A binder to this site on the bacterial exodeoxyribonuclease 7 small subunit had to fit a largely helical surface where acidic, basic and amide side chains lay among a few nonpolar ones. All structures here were predicted, and every binding outcome was calculated from their interfaces rather than measured.

Target sequence: MNKKLDFEKALKELERLVKQLEENDLPLEEALKTFENGINLSRYLAKCLDDAEKRIQQLSRNENDEPTLRAWEGDSENL

Starting nanobody (VHH) sequence: QVQLQESGGGLVQAGGSLRLSCAASGSIRSLLIVGWYRQAPGKQRELVAHSFVGGDTDYADSVKGRFTISRDNAKNTVYLQMNSLKPEDTAVYYCNALATDENGDVNPYWGQGTQVTVSS

Computed backbone of the complex, before any changes:
């Protein structure tokens, strides 16, 4: 099982759903379903990123005084 | 919870066809990504096909043109039509889904697998 592949596939699907909402004149019912599916994919992806961040923070503590992984962490407002 | 149950596996002669089904049951709001993976003895599990909620599909190169994934969202069921089967297609086939339950939680789920054996 490759959890990284699942993340990348879910991200590509989210991008595709966003394009559908931006480019197509969807009937209201279809647009609402597409929006809901996009929200659910985005929540899943956010949870995957949060879990990855916690694992990185745990590794930094376990390595005692190793430089922390600071790429794209918490220095700016994120959604 | 969501449960996935595969069916339709079995023994088939090379050149033959099988249709696998995967029924998803439980508290399901949506199936966001569904798919089929397979694992032959001594090999790593590999992707066979995905069906995405937005309508796109994706296939491994080794099965393109021979296998077709489809879904029936009303029945929460995913299908894999396998044509022109080869001995190399022999494997345990697993259903996989990223699904939203009625509480709004999104999780991946796996079936227990169904054996497909293609004899020459």
């Amino acid at each position: 099982m490759n959890k990284k592949l699942d993340f990348e596939k879910a991200l590509k699907e989210l991008e595709r759903l966003v394009k559908q909402l931006e480019e197509n004149d969807l009937p209201l019912e279809e647009a609402l379903k597409t929006f809901e599916n996009g929200i659910n994919l985005s929540r899943y992806l956010a949870k995957c990123l949060d879990d990855a961040e916690k694992r990185i923070q745990q590794l930094s503590r376990n390595e005692n005084d190793e430089p922390t992984l600071r790429a794209w962490e918490g220095d700016s407002e994120n959604l | 919870q969501v449960q996935l149950q595969e069916s339709g596996g079995g023994l088939v002669q090379a050149g033959g066809s099988l249709r696998l089904s995967c029924a998803a049951s439980g508290s399901i709001r949506s199936l966001l990504i569904v798919g089929w993976y397979r694992q032959a003895p001594g090999k790593q599990r590999e992707l066979v096909a995905h069906s995405f909620v937005g309508g796109d599909t994706d296939y491994a190169d080794s099965v393109k043109g021979r296998f077709t994934i489809s879904r029936d969202n009303a029945k929460n069921t995913v299908y894999l039509q396998m044509n022109s089967l080869k001995p190399e297609d022999t494997a345990v086939y697993y259903c996989n889904a990223l699904a939203t339950d009625e509480n709004g939680d999104v999780n991946p789920y796996w079936g227990q697998g169904t054996q497909v054996t293609v004899s020459s």

Residues were numbered sequentially along each chain, not by an antibody scheme. In the starting model, the binder's CDR2 faced the target from K9 to Q20, CDR1 reached target A10, E36, N37, N40 and L41, and CDR3 lay against target N40 and Y44. Each design was made from the running best, initially this nanobody, and compared with it. All mutations were in the binder.

The first design combined V34M in CDR1 with V53I in CDR2, and predicted binding was reduced. Position 34 made no stable target contact with either side chain. V53 had rested against target E13, L17 and N37; isoleucine kept L17 and made a backbone hydrogen bond to E13 but lost N37. Binder W110 also left target M1. Neither mutation could be blamed separately.

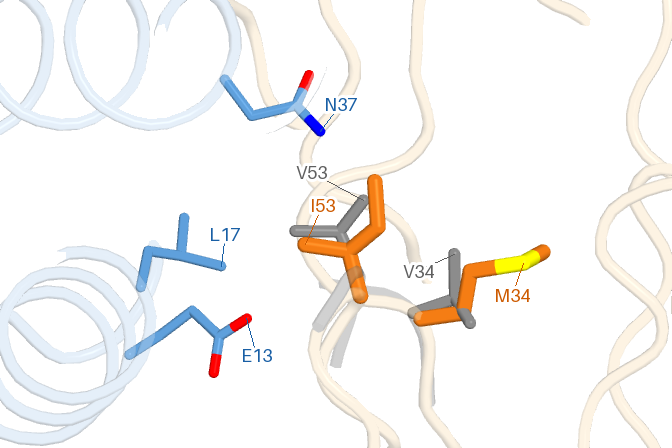
V53I and V34M with target E13, L17 and N37, showing old side chains in gray, new ones in orange and target residues in blue. Here and below, any dashes link polar atoms that lie close in one sampled model; the description keeps to bonds found in a majority of the models.

V53A was strongly disfavored by the calculation. The binder could no longer be placed reliably on the target. Alanine lacks the branching methyl groups of valine, which suggested that the space beside target E13, L17 and N37 needed some nonpolar bulk.

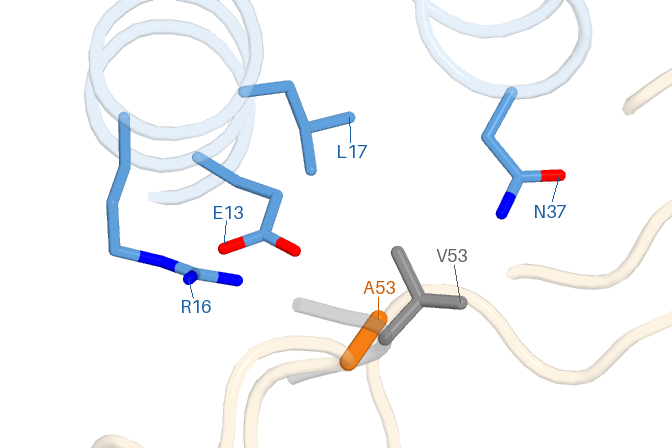
V53A with target E13, R16, L17 and N37.

Pairing R29K in CDR1 with V53F reduced predicted binding. Lysine preserved the salt bridge to target E36. F53 kept target L17, made a backbone hydrogen bond to E13 and reached K33 instead of N37. Other contacts rearranged, and binder G54 lost its backbone hydrogen bond to target E13, possibly because the ring was too large to accommodate cleanly.

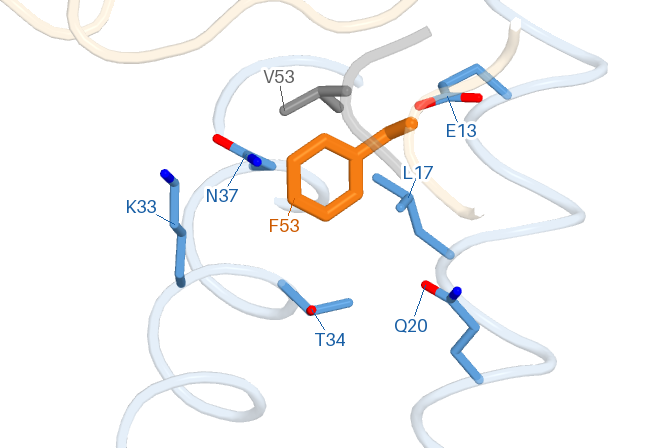
V53F with target E13, L17, Q20, K33, T34 and N37.

With D58K in CDR2, predicted binding was greatly reduced. D58 had formed a salt bridge with target K9, and the variant had no dependable binding geometry. Reversing the charge probably turned that attraction into repulsion between lysines.

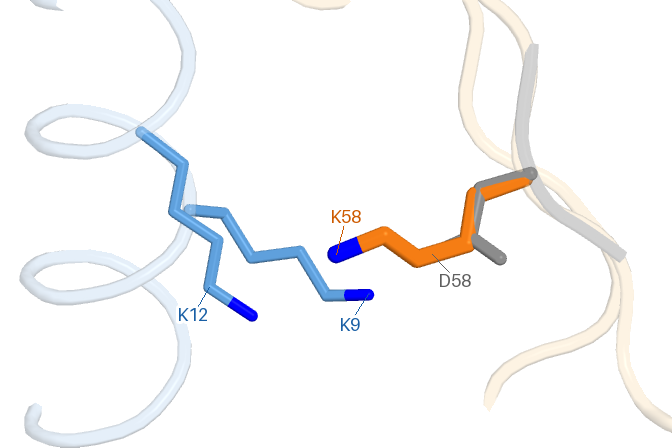
D58K, laid onto the earlier design's pose, with target K9 and K12.

The calculation disfavored F52R in CDR2 combined with P108S in CDR3. F52 had lain against target K9 and E13; arginine formed a salt bridge with E13 but also approached the like charge of target R16. Position 108, previously without a stable contact, hydrogen-bonded to target D6, and the binder shifted. The added polar contacts may not have repaid the repulsion and the loss of the ring.

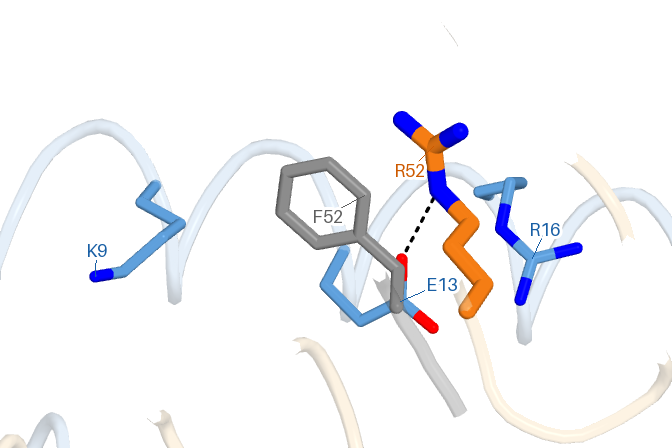
F52R with target K9, E13 and R16.

S30A in CDR1 together with G104H in CDR3 improved predicted binding, and both were carried forward in the running best. Position 30 only grazed target N37, before and after. G104 had been in marginal contact with target N40, and histidine extended this to E36 and R43. Such light contacts did not explain the gain or show which mutation supplied it.

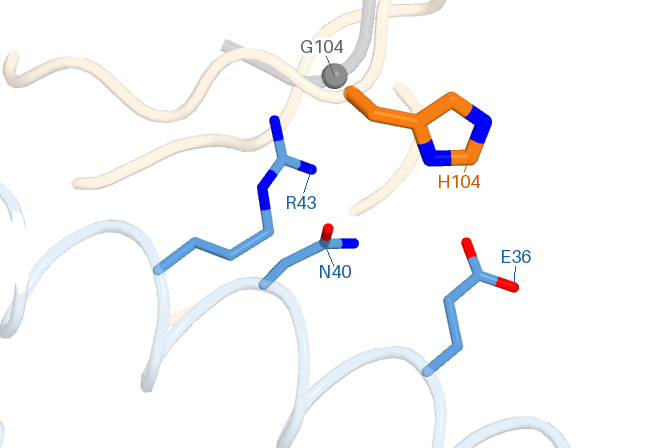
G104H with target E36, N40 and R43.

D56A in CDR2 was favored by the calculation and joined the running best. Both side chains lay against target R16, but the aspartate had formed no salt bridge with it. Alanine may have preserved the contact while avoiding the cost of stripping water from a poorly paired carboxylate.

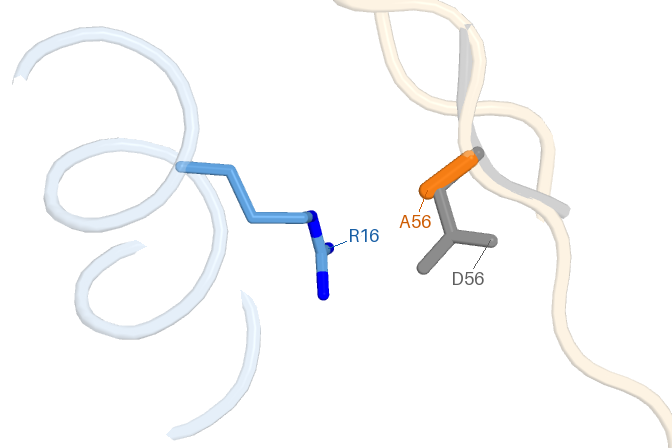
D56A with target R16.

With G54S in CDR2, predicted binding was improved, and the mutation was retained. Serine kept the backbone hydrogen bonds to target E13 and Q20, added a side-chain hydrogen bond to E13 and leaned against R16. Neighboring binder V53 gained a backbone hydrogen bond to target E13 while losing N37. A small hydroxyl donor appeared well suited to this glutamate.

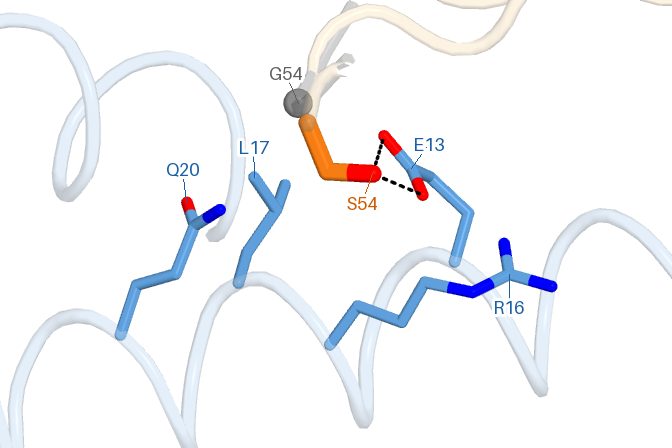
G54S with target E13, R16, L17 and Q20.

D58H sharply reduced predicted binding. With the salt bridge to target K9 removed, no reliable placement of the binder emerged. Histidine is mostly neutral, so losing the negative charge seemed damaging even without a full charge reversal.

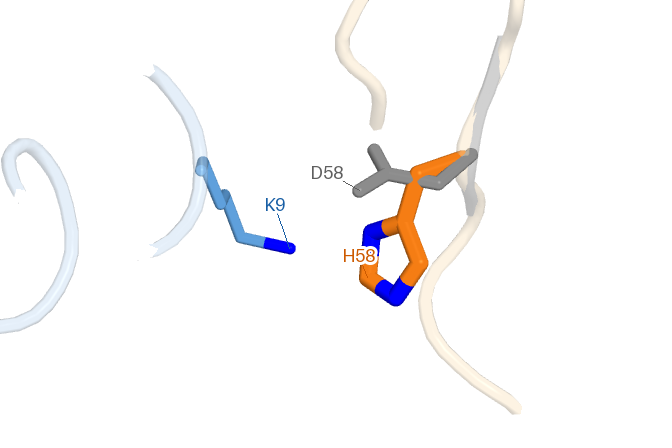
D58H, laid onto the earlier design's pose, with target K9.

A design carrying L32F in CDR1 and D58W was strongly disfavored by the calculation. F32 kept the leucine's contacts with target N37 and L41 and added N40, which binder T100 lost. W58 made no lasting contact in place of the salt bridge to target K9. The earlier results at position 58 made that loss the likelier cause, leaving the effect of L32F unresolved.

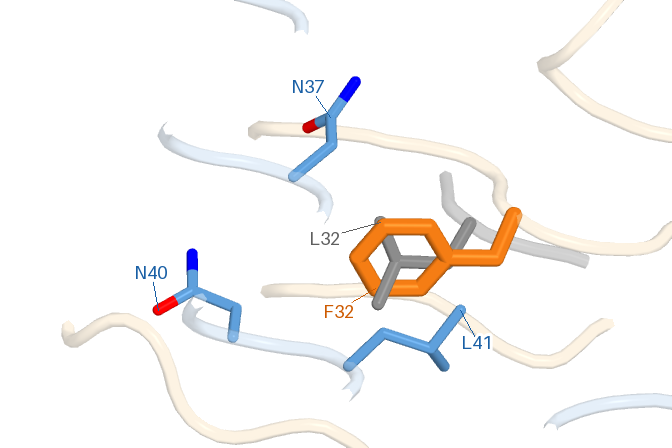
L32F with target N37, N40 and L41.

F52Y left predicted binding essentially unchanged and was not adopted. Tyrosine maintained the contacts with target K9 and E13 and also reached R16, while binder V53 regained target N37. The shared aromatic ring presumably did the same work, with no evident benefit from the hydroxyl.

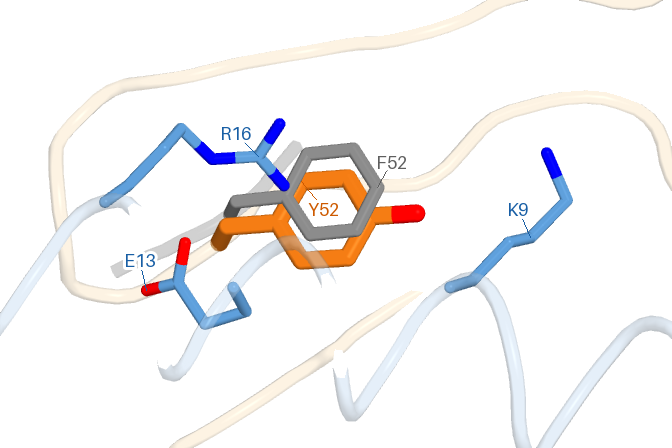
F52Y with target K9, E13 and R16.

With N96G in CDR3, predicted binding fell steeply. The asparagine had only brushed target M1, glycine made no stable contact, and the binder shifted on the target. The lost contact hardly accounted for so large an effect. N96 may have supported the shape of CDR3, which a flexible glycine could have loosened.

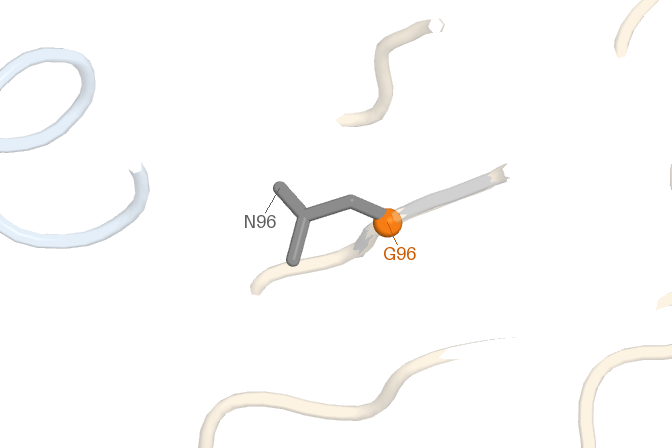
N96G, with the old binder laid onto the new pose and no target residue near enough to draw.

The calculation strongly disfavored F52Q. Glutamine remained against target E13 but lost the contact with K9. Together with the tyrosine result, this suggested that a broad, flat ring suited the aliphatic portions of these charged side chains better than a flexible amide did.

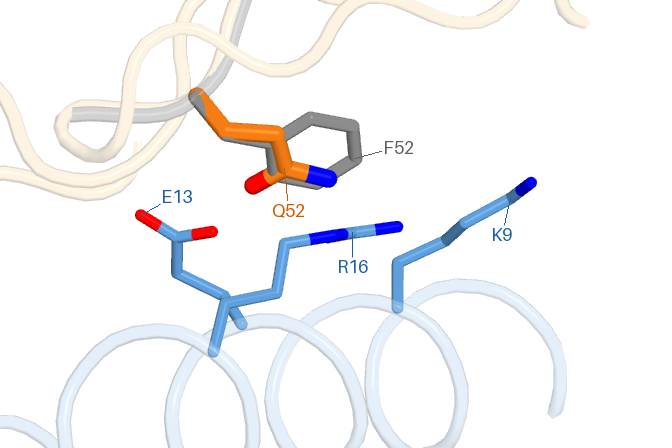
F52Q with target K9, E13 and R16.

V53L reduced predicted binding. Leucine retained the backbone hydrogen bond to target E13 but contacted N37 in place of L17. Its greater length and more distant branch point may have fitted this site less well, despite its similar nonpolar character.

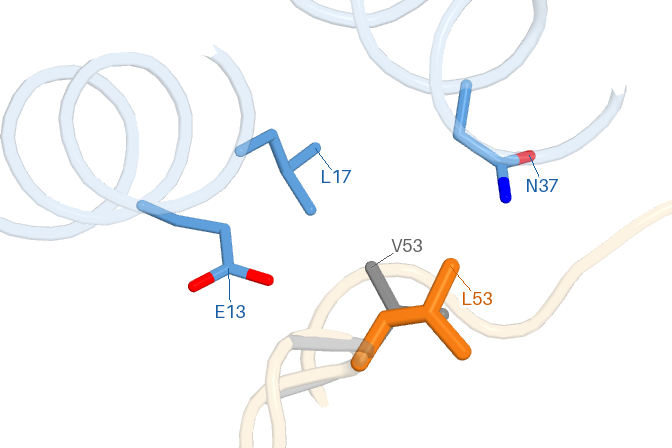
V53L with target E13, L17 and N37.

For S54H, predicted binding was greatly reduced. Histidine still hydrogen-bonded to target E13 and spread across E13, R16 and L17, but the backbone hydrogen bond to Q20 disappeared. Both glycine and serine had made that bond, so the larger ring may have kept the loop from seating closely.

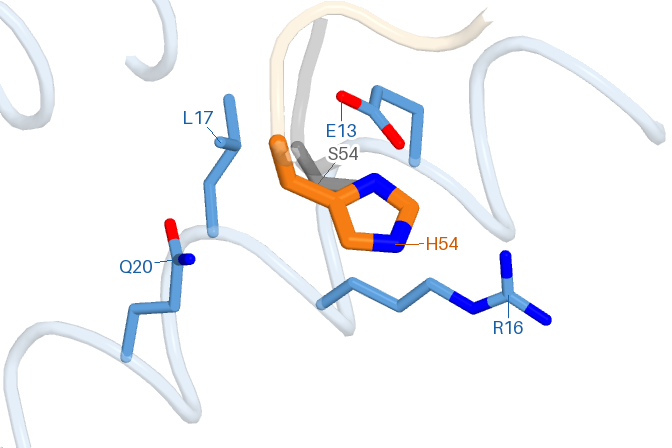
S54H with target E13, R16, L17 and Q20.

V106N in CDR3 made little difference to predicted binding, and the running best stood. Like valine, asparagine lay against target N40 and Y44, and it added a hydrogen bond to the N40 backbone. That bond may simply have offset the cost of partly burying an amide.

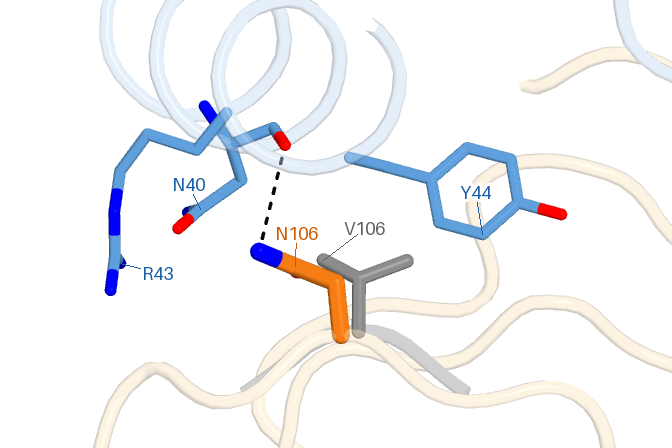
V106N with target N40, R43 and Y44.

The combination of R29M and V106I was disfavored by the calculation. Methionine gave up the salt bridge to target E36 and only skimmed K33. Isoleucine kept target N40 and Y44 and added R43. The missing charge pair was the more plausible cause, although neither mutation was tested alone.

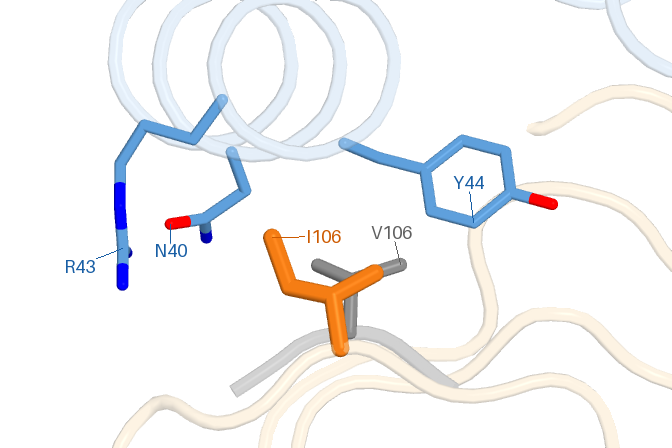
V106I with target N40, R43 and Y44.

When F52Y was paired with V53I, predicted binding was about unchanged, and neither was carried forward. Y52 contacted target E13 and R16 rather than K9 and E13, while I53 reproduced the valine's backbone hydrogen bond to E13 and contact with L17. Isoleucine was therefore tolerated in this setting, and an aromatic ring at position 52 seemed to matter more than its particular contact with target K9.

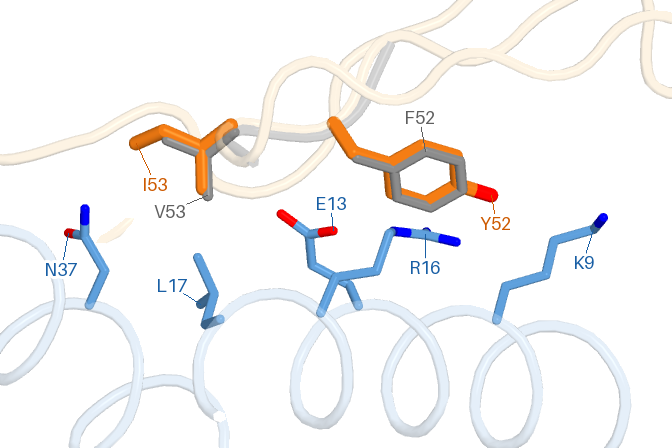
F52Y and V53I with target K9, E13, R16, L17 and N37.

The best design overall carried S30A, G54S, D56A and G104H. Its predicted binding was greatly improved over the starting nanobody, and its interface was modelled with confidence.

Final sequence: QVQLQESGGGLVQAGGSLRLSCAASGSIRALLIVGWYRQAPGKQRELVAHSFVSGATDYADSVKGRFTISRDNAKNTVYLQMNSLKPEDTAVYYCNALATDENHDVNPYWGQGTQVTVSS

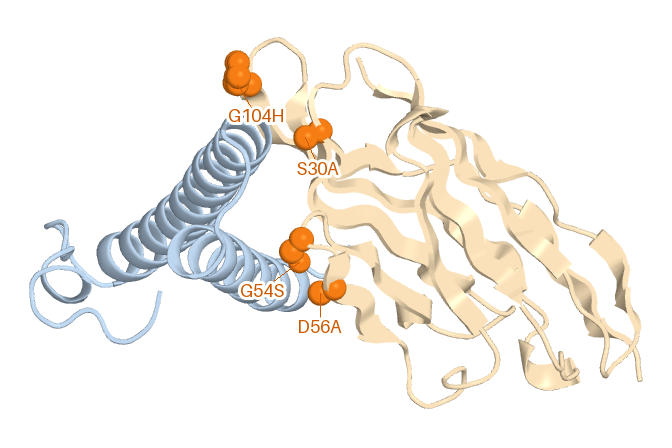
The final complex, with the target in pale blue, the binder in pale orange and the side chains changed by S30A, G54S, D56A and G104H as orange spheres.

Taken together, the predictions favored a binder whose CDR2 fitted closely along the target from K9 to Q20. They called for aspartate at binder position 58 to pair with target K9, and for phenylalanine or tyrosine at 52 beside target E13. Position 53 was best served by a compact branched side chain against target L17, with valine preferred and isoleucine tolerated in one combination. Serine was favored at 54, hydrogen-bonding to target E13 while preserving the backbone bond to Q20, and alanine was preferred to aspartate at 56 beside target R16.

Elsewhere, the calculations appeared to favor a positive charge at binder position 29 opposite target E36. Binder L32, I33 and L98 supplied nonpolar contacts with target L41, A10 and Y44, respectively, though none was tested alone, and position 106 accepted valine or asparagine. Binder A30 and H104 were supported only as a pair. The predictions argued against removing the charge at 58, replacing the ring at 52 with a flexible polar chain, placing alanine, leucine or probably phenylalanine at 53, putting a side chain as bulky as histidine at 54, and introducing glycine at 96.